# Substitutions in a nanobody against bacterial 6-carboxy-5,6,7,8-tetrahydropterin synthase

Target sequence: MPSRMTCRQVQSQRATSRGGGRVMGAGYAAPMPSQPSSQSTRHSVTVERQRLRFAAGHFATFADELEPIHGHNYDVFVEVVGPLTDESWVIDFSLLKRLTREVCETLDHKFLLQMDSRALTITDDDTHYLIQYQDELSYRLPKHDVAALPIDNSTAERLSQYIAGQLIEALQLSGPQGLARLRVGVEEMPGQAAWFETDL

Starting nanobody, numbered sequentially along the chain: EVQLVESGGGVVQPGGSLRLSCAASGFSIELFNLAWYRQAAGIERELIASISFTGGTKYVDSVKGRFTISRDNSENTMYLQMNSLRAEDTGLYYCARERWLLKEFAYWGQGTLVTVSS

The predicted pose of the binder on its target:
């Protein structure tokens, strides 16, 4: 995979949408909706390091060209922002680490297949995914070895977004309340990480 | 809390159309896969359409070409446009947030009734 995270270009990492996104045109100032005060979200908890990782194979597409198959040891980072409970914590570190590890395990030792790709045609028979690129069958992968993901490209950016959704679901089941923000980072090579963040 | 509320069901003649809505609260739909299920009398719920958070859609064969699933992230709402309705489309229609881990993580609405009769 040709990494463009440092030289970037075609695949913008996150948040390039900050550039004066004011389109003009609007002679009308939007009403200012009330949002929960940022004061209620001043503390954060981060988990990272050992066992918050997965090894996986993939290929991404850039400018409609499919890169050669390869893999990474992905490191996952999670930050949660929220108010303190009555016991002066945001969320139990052990819980957040366990939930993150469980998500990583669903991706570990798998091929990450972008089922929504616009550049690939993916079909299956009862035992394999059949992957066509430019109208030719290019790969045939056993379903057991595949994480079939609802993403359009297997970039670190989309993986961080996917993992965030899985963590939100897991956090909703575990019962922590009042959390304000989640950030998930996916690093495919040292120094090359993509982040996704969202309000909760 | 996660909630899904369906609306738009009703009585319609064969060949008619209905548009179902699924309003979500307690989560942002933009990060999740969503689906419509249908339950006819005496039968278990069946998946009929799904839409991923990146916009990919899937349909069972019995509704392909007649039903269209869509979502509007700004309204936090999913839709099912049903055209060319047939008597066998009669049933309760549920929206759901699909899970990737275990079935016990599924969230369902209360359902909206669609009756197709002449």
């Amino acid at each position: 995979m040709p990494s463009r995270m440092t030289c970037r270009q075609v695949q913008s990492q996150r948040a390039t949408s900050r550039g004066g996104g004011r389109v003009m045109g609007a002679g009308y100032a939007a009403p200012m909706p009330s949002q929960p005060s940022s004061q209620s979200t001043r503390h954060s908890v981060t988990v990272e390091r050992q066992r918050l990782r997965f090894a996986a194979g993939h290929f991404a597409t850039f400018a409609d060209e499919l890169e050669p198959i390869h893999g990474h040891n992905y490191d996952v980072f999670v930050e949660v922002v929220g108010p303190l409970t009555d016991e002066s914590w945001v969320i139990d570190f052990s819980l957040l680490k366990r939930l993150t590890r469980e998500v990583c395990e669903t991706l570990d030792h798998k091929f990450l297949l972008q089922m929504d790709s616009r550049a690939l045609t993916i079909t299956d028979d009862d035992t394999h995914y059949l992957i066509q690129y430019q109208d030719e069958l290019s790969y045939r992968l056993p379903k057991h070895d595949v994480a079939a993901l609802p993403i359009d490209n297997s970039t670190a950016e989309r993986l961080s977004q996917y993992i965030a959704g899985q963590l939100i679901e897991a956090l909703q089941l575990s019962g922590p309340q009042g959390l304000a923000r989640l950030r998930v980072g996916v690093e495919e090579m040292p120094g090359q990480a993509a982040w996704f963040e969202t309000d909760l | 809390e996660v909630q899904l509320v369906e609306s738009g069901g009703g009585v319609v003649q064969p060949g008619g159309s209905l548009r179902l809505s699924c309003a979500a609260s307690g989560f942002s739909i933009e990060l999740f896969n969503l689906a419509w299920y249908r339950q006819a009398a005496g039968i278990e719920r069946e998946l009929i359409a799904s839409i991923s958070f990146t916009g990919g859609t899937k349909y069972v064969d019995s509704v392909k070409g007649r039903f269209t699933i869509s979502r509007d992230n700004s309204e936090n709402t999913m839709y099912l446009q049903m055209n060319s309705l047939r008597a066998e489309d009669t049933g309760l229609y549920y929206c759901a947030r699909e899970r990737w881990l275990l079935k016990e993580f599924a969230y369902w609405g209360q359902g909206t009734l669609v009756t197709v009769s002449s």

Every structure and effect reported here comes from computational prediction, not measurement.

## Aspartate at 56, leucine at 97 and 105

Aspartate in place of the nanobody's Gly56, with leucine in place of both Arg97 and Phe105, left a much weaker predicted binder. The backbone of Gly56 in CDR2 had hydrogen-bonded to target Asp116, and Arg97 in CDR3 to target Gln172, while Phe105 had no consistent partner. The variant could not be placed reliably. Repulsion between the aspartates may have contributed, but no substitution was tested alone.

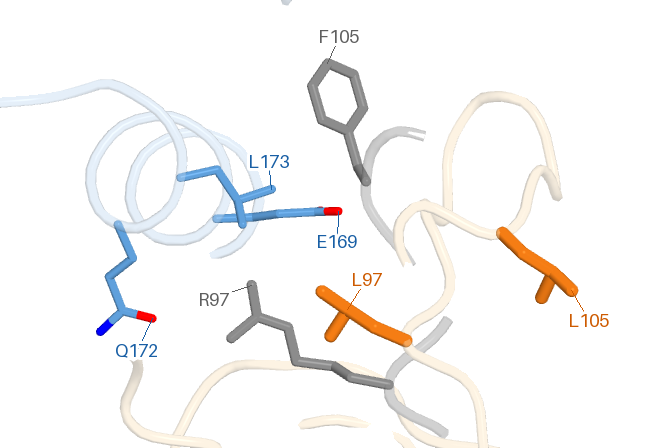
Leucine in place of Arg97 and Phe105 near target Glu169, Gln172 and Leu173, with old side chains gray, new ones orange and target residues blue. Only one of the repeated predictions is pictured each time, with dashes for its possible hydrogen bonds; the text goes by what most predictions agree on, which may be fewer bonds.

## Tyrosine at 32

With tyrosine in place of Phe32 in CDR1, predicted affinity fell below that of the starting design, which remained the baseline. The phenylalanine had rested against Gly165 and Ile168 on a target helix. No dependable pose emerged with tyrosine, whose added hydroxyl may suit that nonpolar patch poorly.

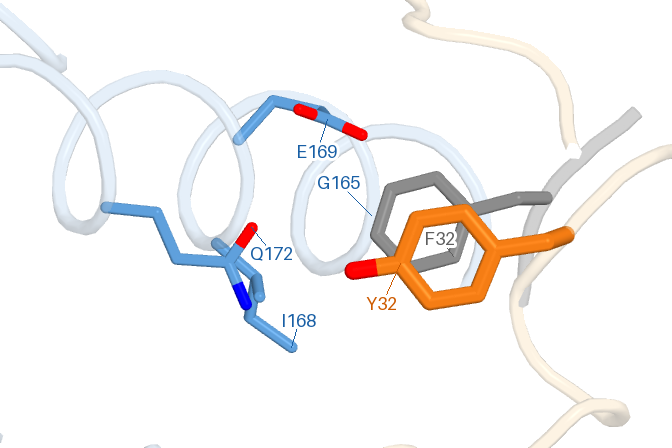
Tyrosine in place of Phe32, beside target Gly165 and Ile168.

## Asparagine at 26, lysine at 55, leucine at 107

The variant with asparagine in place of Gly26, lysine in place of Gly55 and leucine in place of Tyr107 had a tighter predicted grip, and became the baseline.

None of the new residues, one in each CDR, touched the target consistently. Position 26 lost its backbone hydrogen bond to target Gln172, and Phe32 lost contact with target Gly165, while Thr54 gained a hydrogen bond to the backbone of target Asp152. These contacts do not clearly explain the improvement.

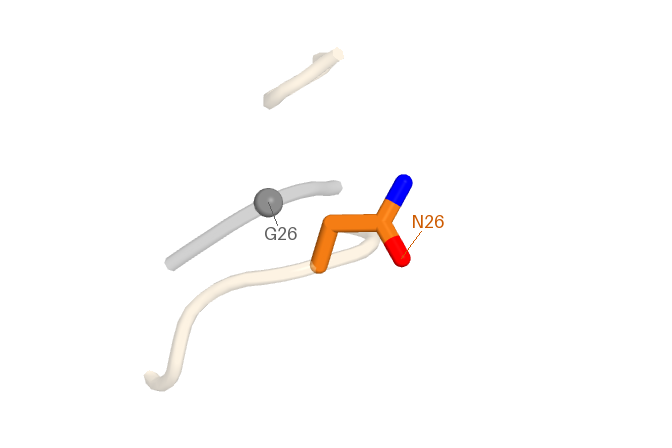
Asparagine in place of Gly26, with no target residue near enough to draw.

## Serine at 54

Serine in place of Thr54 made this baseline a far weaker binder in the prediction, and was dropped. The CDR2 threonine had hydrogen-bonded to target Asp116 and the backbone of Pro150 and Asp152, while nestling against Ile151, Asp152 and Arg158. Serine keeps the hydroxyl and lacks only a methyl group, and without a reliable pose the size of the loss went unexplained.

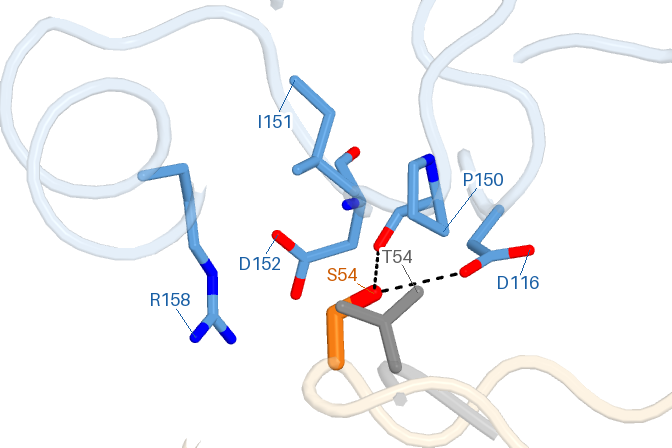
Serine in place of Thr54, among target Asp116, Pro150, Ile151, Asp152 and Arg158.

## Proline at 31 and 100, tyrosine at 107

Computed affinity rose with proline in place of both Leu31 and Trp100 and tyrosine back in place of Leu107. All three were carried forward.

In CDR3, Trp100 had lain against target Ala148, Leu149, Pro150 and Tyr162. The nanobody shifted, and Pro100 instead met Gly165, Gln166 and Glu169 on the target helix. In CDR1, Pro31 kept leucine's contacts with target Gly165 and Phe196 but gave up Gln161 and Ala164. Neighboring Glu30 gained a backbone hydrogen bond to target Gln161 and contact with Phe196. Tyr107 only grazed target Gln172. Proline restricts the backbone and may have steadied both loops, though the credit belongs to the combination.

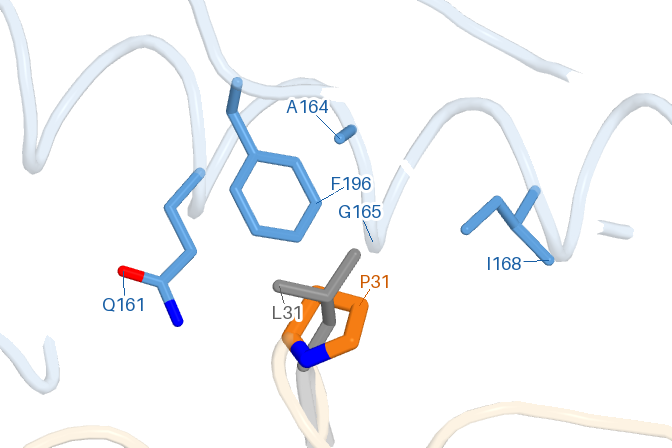
Proline in place of Leu31, near target Gln161, Gly165 and Phe196.

## Histidine at 99

With histidine in place of Arg99 in CDR3, the modelled grip was much looser, so arginine stayed. It had formed a salt bridge with target Glu169. The variant had no trustworthy pose, and histidine's rigid, mostly neutral ring may have been poorly shaped to meet that carboxylate.

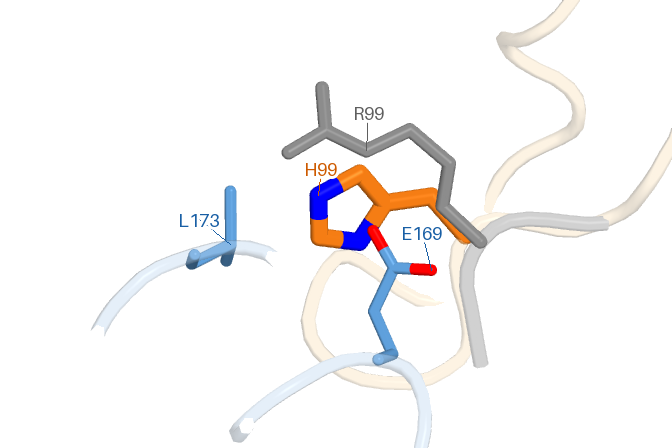
Histidine in place of Arg99, near target Glu169 and Leu173.

## Alanine at 52, leucine at 100, tyrosine at 101

Alanine in place of Ser52, leucine in place of Pro100 and tyrosine in place of Leu101 produced a far weaker predicted binder, and were discarded. Alanine cannot make serine's hydrogen bond to target Asp116. Pro100 and Leu101 had fitted along the target helix around Gln166 and Glu169, where larger side chains might crowd. With the pose uncertain, either explanation remained possible.

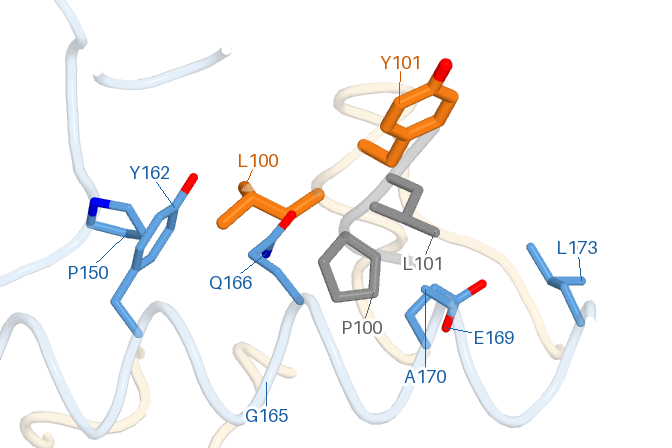
Leucine in place of Pro100 and tyrosine in place of Leu101, near target Gln166, Glu169 and Ala170.

## Asparagine at 99

Predicted affinity increased with asparagine in place of Arg99, which joined the baseline. The salt bridge to target Glu169 gave way to a hydrogen bond from the neutral amide. Tyr107 now also hydrogen-bonded to that glutamate and leaned against it, and the Pro100 backbone bonded to target Gln166. The shorter side chain plausibly let CDR3 settle more closely on the helix.

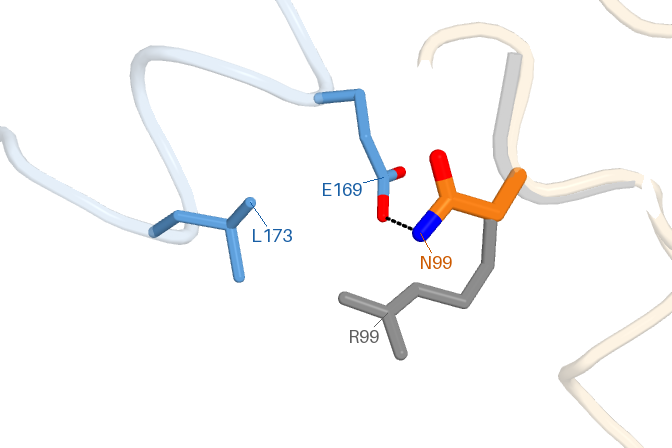
Asparagine in place of Arg99, near target Glu169 and Leu173.

## Asparagine at 31, valine at 56, aspartate at 99

A variant with asparagine in place of Pro31, valine in place of Gly56 and aspartate in place of Asn99 was predicted to grip far more loosely, and was set aside. Pro31 had touched target Gly165 and Phe196, while Gly56 had only brushed target Asp116. No convincing pose was found. One suspect among the three is Asp99, which replaced a hydrogen-bond donor with a negative charge beside target Glu169.

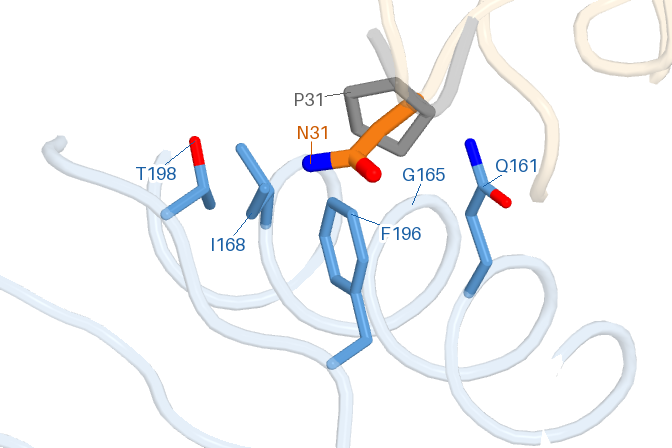
Asparagine in place of Pro31, overlaid on the earlier pose near target Gly165 and Phe196.

## Methionine at 53, phenylalanine at 97, glycine at 100

Methionine in place of Phe53, phenylalanine in place of Arg97 and glycine in place of Pro100 left a much weaker computed binder, and none was kept.

In a shifted pose, Met53 still reached target Ile151, Gln161 and Tyr162 but missed Pro150. Phe97 could not replace arginine's salt bridge to target Glu169, Gly100 lost proline's hold on the helix, and Asn99 also let go of that glutamate. The damage seemed to extend across CDR2 and CDR3.

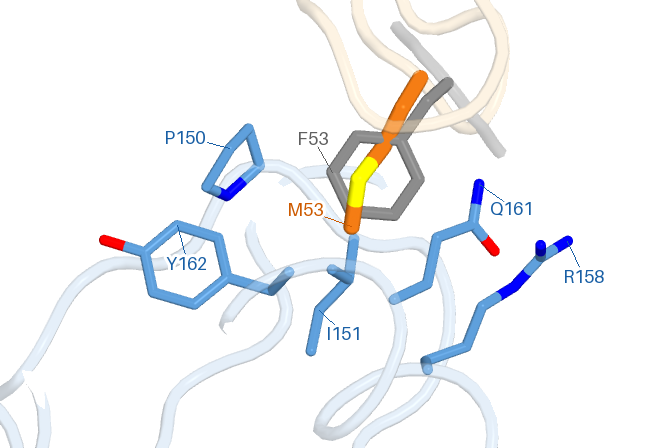
Methionine in place of Phe53, among target Pro150, Ile151, Gln161 and Tyr162.

## Serine at 99

Expected affinity decreased with serine in place of Asn99, so the baseline stood. Serine still hydrogen-bonded to target Glu169 but no longer packed against it, and both Pro100's hydrogen bond and Leu101's contact with target Gln166 disappeared. A hydrogen bond alone was apparently not all that asparagine supplied.

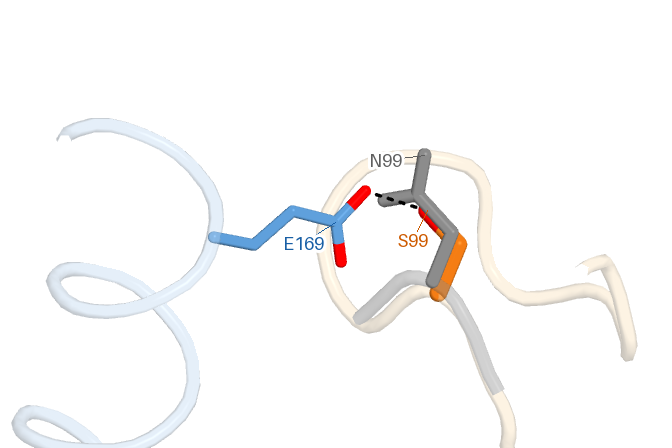
Serine in place of Asn99, beside target Glu169.

## Isoleucine at 107

Isoleucine in place of Tyr107 loosened the predicted grip greatly and was not retained. Tyrosine's hydrogen bond and packing with target Glu169 vanished, the nanobody moved, and Pro100 lost its bond to target Gln166. In this baseline, the reach of the ring and its hydroxyl probably helped brace CDR3.

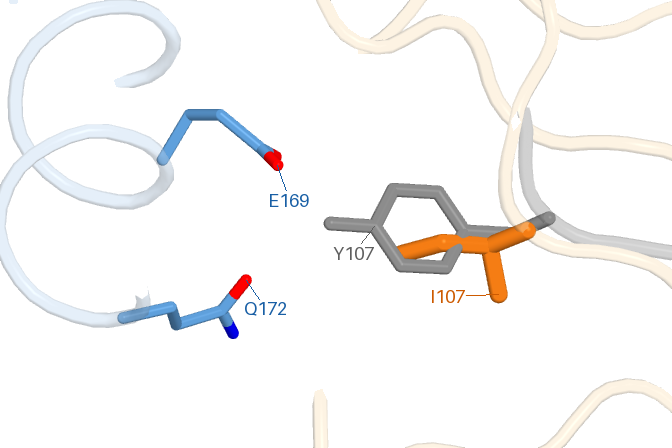
Isoleucine in place of Tyr107, near target Glu169 and Gln172.

## Threonine at 31, methionine at 52, tryptophan at 54

Threonine in place of Pro31, methionine in place of Ser52 and tryptophan in place of Thr54 gave a far weaker modelled binder, leaving the baseline unchanged. The variant lacked both the proline that had met target Phe196 and the CDR2 hydroxyls that had bonded to target Asp116. It could not be positioned with confidence, perhaps partly because bulky side chains crowded the target's loops.

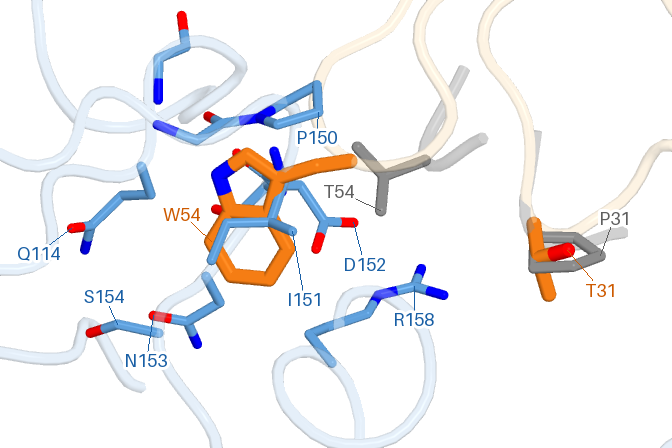
Tryptophan in place of Thr54 and threonine in place of Pro31, overlaid on the earlier pose with target Pro150, Asp152 and Arg158.

## Serine at 54, on a different baseline

Serine in place of Thr54 was tried again, and this time predicted affinity increased, so it was kept. Serine preserved threonine's hydrogen bonds to target Asp116 and the Pro150 and Asp152 backbone, along with its packing partners. The contacts therefore do not explain the gain. The baseline had changed at positions 31, 99, 100 and 107 since the earlier attempt, suggesting that the methyl group's value depended on how the other loops sat.

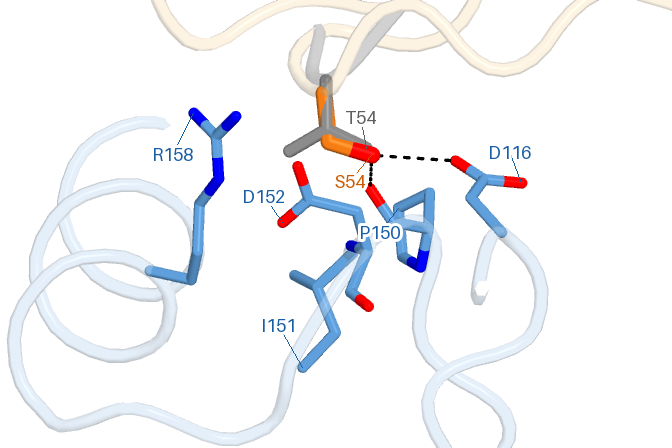
Serine in place of Thr54, surrounded by target Asp116, Pro150, Ile151, Asp152 and Arg158.

## Valine at 54

With valine in place of Ser54, the computed grip was far looser, and serine stayed. In an altered pose, valine touched target Asp116, Ile151, Asp152 and Arg158 but made none of serine's hydrogen bonds. Since valine is about the size of threonine, which had fitted here, the missing hydroxyl was the likely cause.

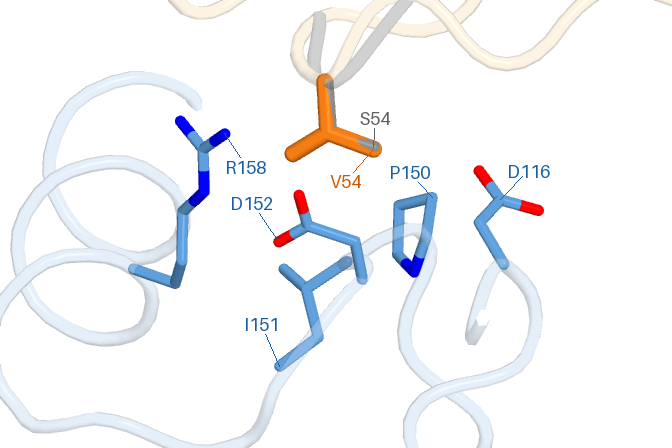
Valine in place of Ser54 near target Asp116, Pro150 and Asp152, with the old binder overlaid on the new pose.

## Valine at 33, glycine at 100, glutamine at 107

Valine in place of Asn33, glycine in place of Pro100 and glutamine in place of Tyr107 left a much weaker predicted binder, and were dropped. Val33 maintained contact with target Pro150, but Gly100 only skimmed the helix and Gln107 found no lasting partner. Hydrogen bonds from Ser54 to target Pro150 and from Asn99 to target Glu169 were lost too, and a new one from Arg97 to target Gln172 evidently did not compensate.

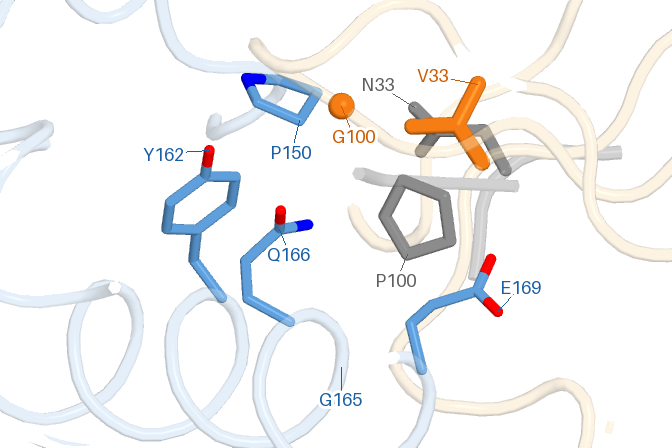
Glycine in place of Pro100 and valine in place of Asn33, near target Pro150, Tyr162 and Gln166.

## The best design

The best design, predicted to bind far more strongly than the start, carried Asn26, Pro31, Ser54, Lys55, Asn99 and Pro100.

Its sequence: EVQLVESGGGVVQPGGSLRLSCAASNFSIEPFNLAWYRQAAGIERELIASISFSKGTKYVDSVKGRFTISRDNSENTMYLQMNSLRAEDTGLYYCARENPLLKEFAYWGQGTLVTVSS

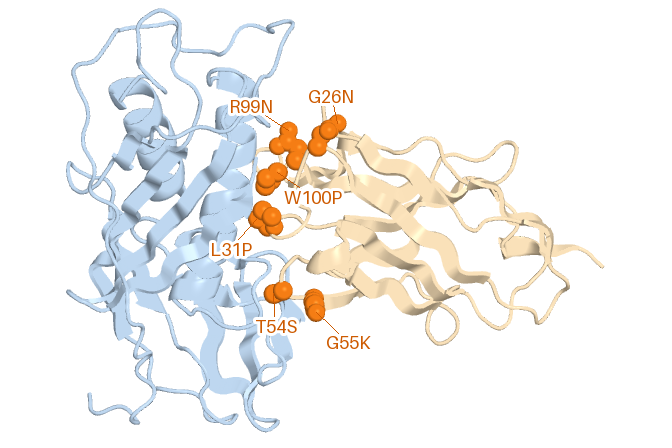
The final complex, with the target pale blue, the nanobody pale orange and side chains that differ from the start as orange spheres.

## What this target wants

At the target's loops, the predictions favor a small hydroxyl side chain at binder position 54, bonding to target Asp116 and the backbone of Pro150 and Asp152. Whether serine or threonine did better depended on the rest of the nanobody. Alongside it, Ser52 bonded to target Asp116 and Phe53 covered target Pro150, Ile151 and Tyr162, although neither was changed alone.

Along the target helix, they favor nonpolar Phe32 against target Gly165 and Ile168, and the prolines at 31 and 100, which arrived as part of one combination. Target Glu169 was best served by a cluster of binder residues: positively charged Arg97, the hydrogen-bond donors Asn99 and Tyr107, and Leu101 packed beside them.

The predictions argue against valine at 54, tyrosine at 32, histidine or serine at 99, and isoleucine at 107. Bulky residues at 52 and 54, glycine at 100 and aspartates facing the target's acidic residues also look unfavorable, though that evidence came only from combined substitutions.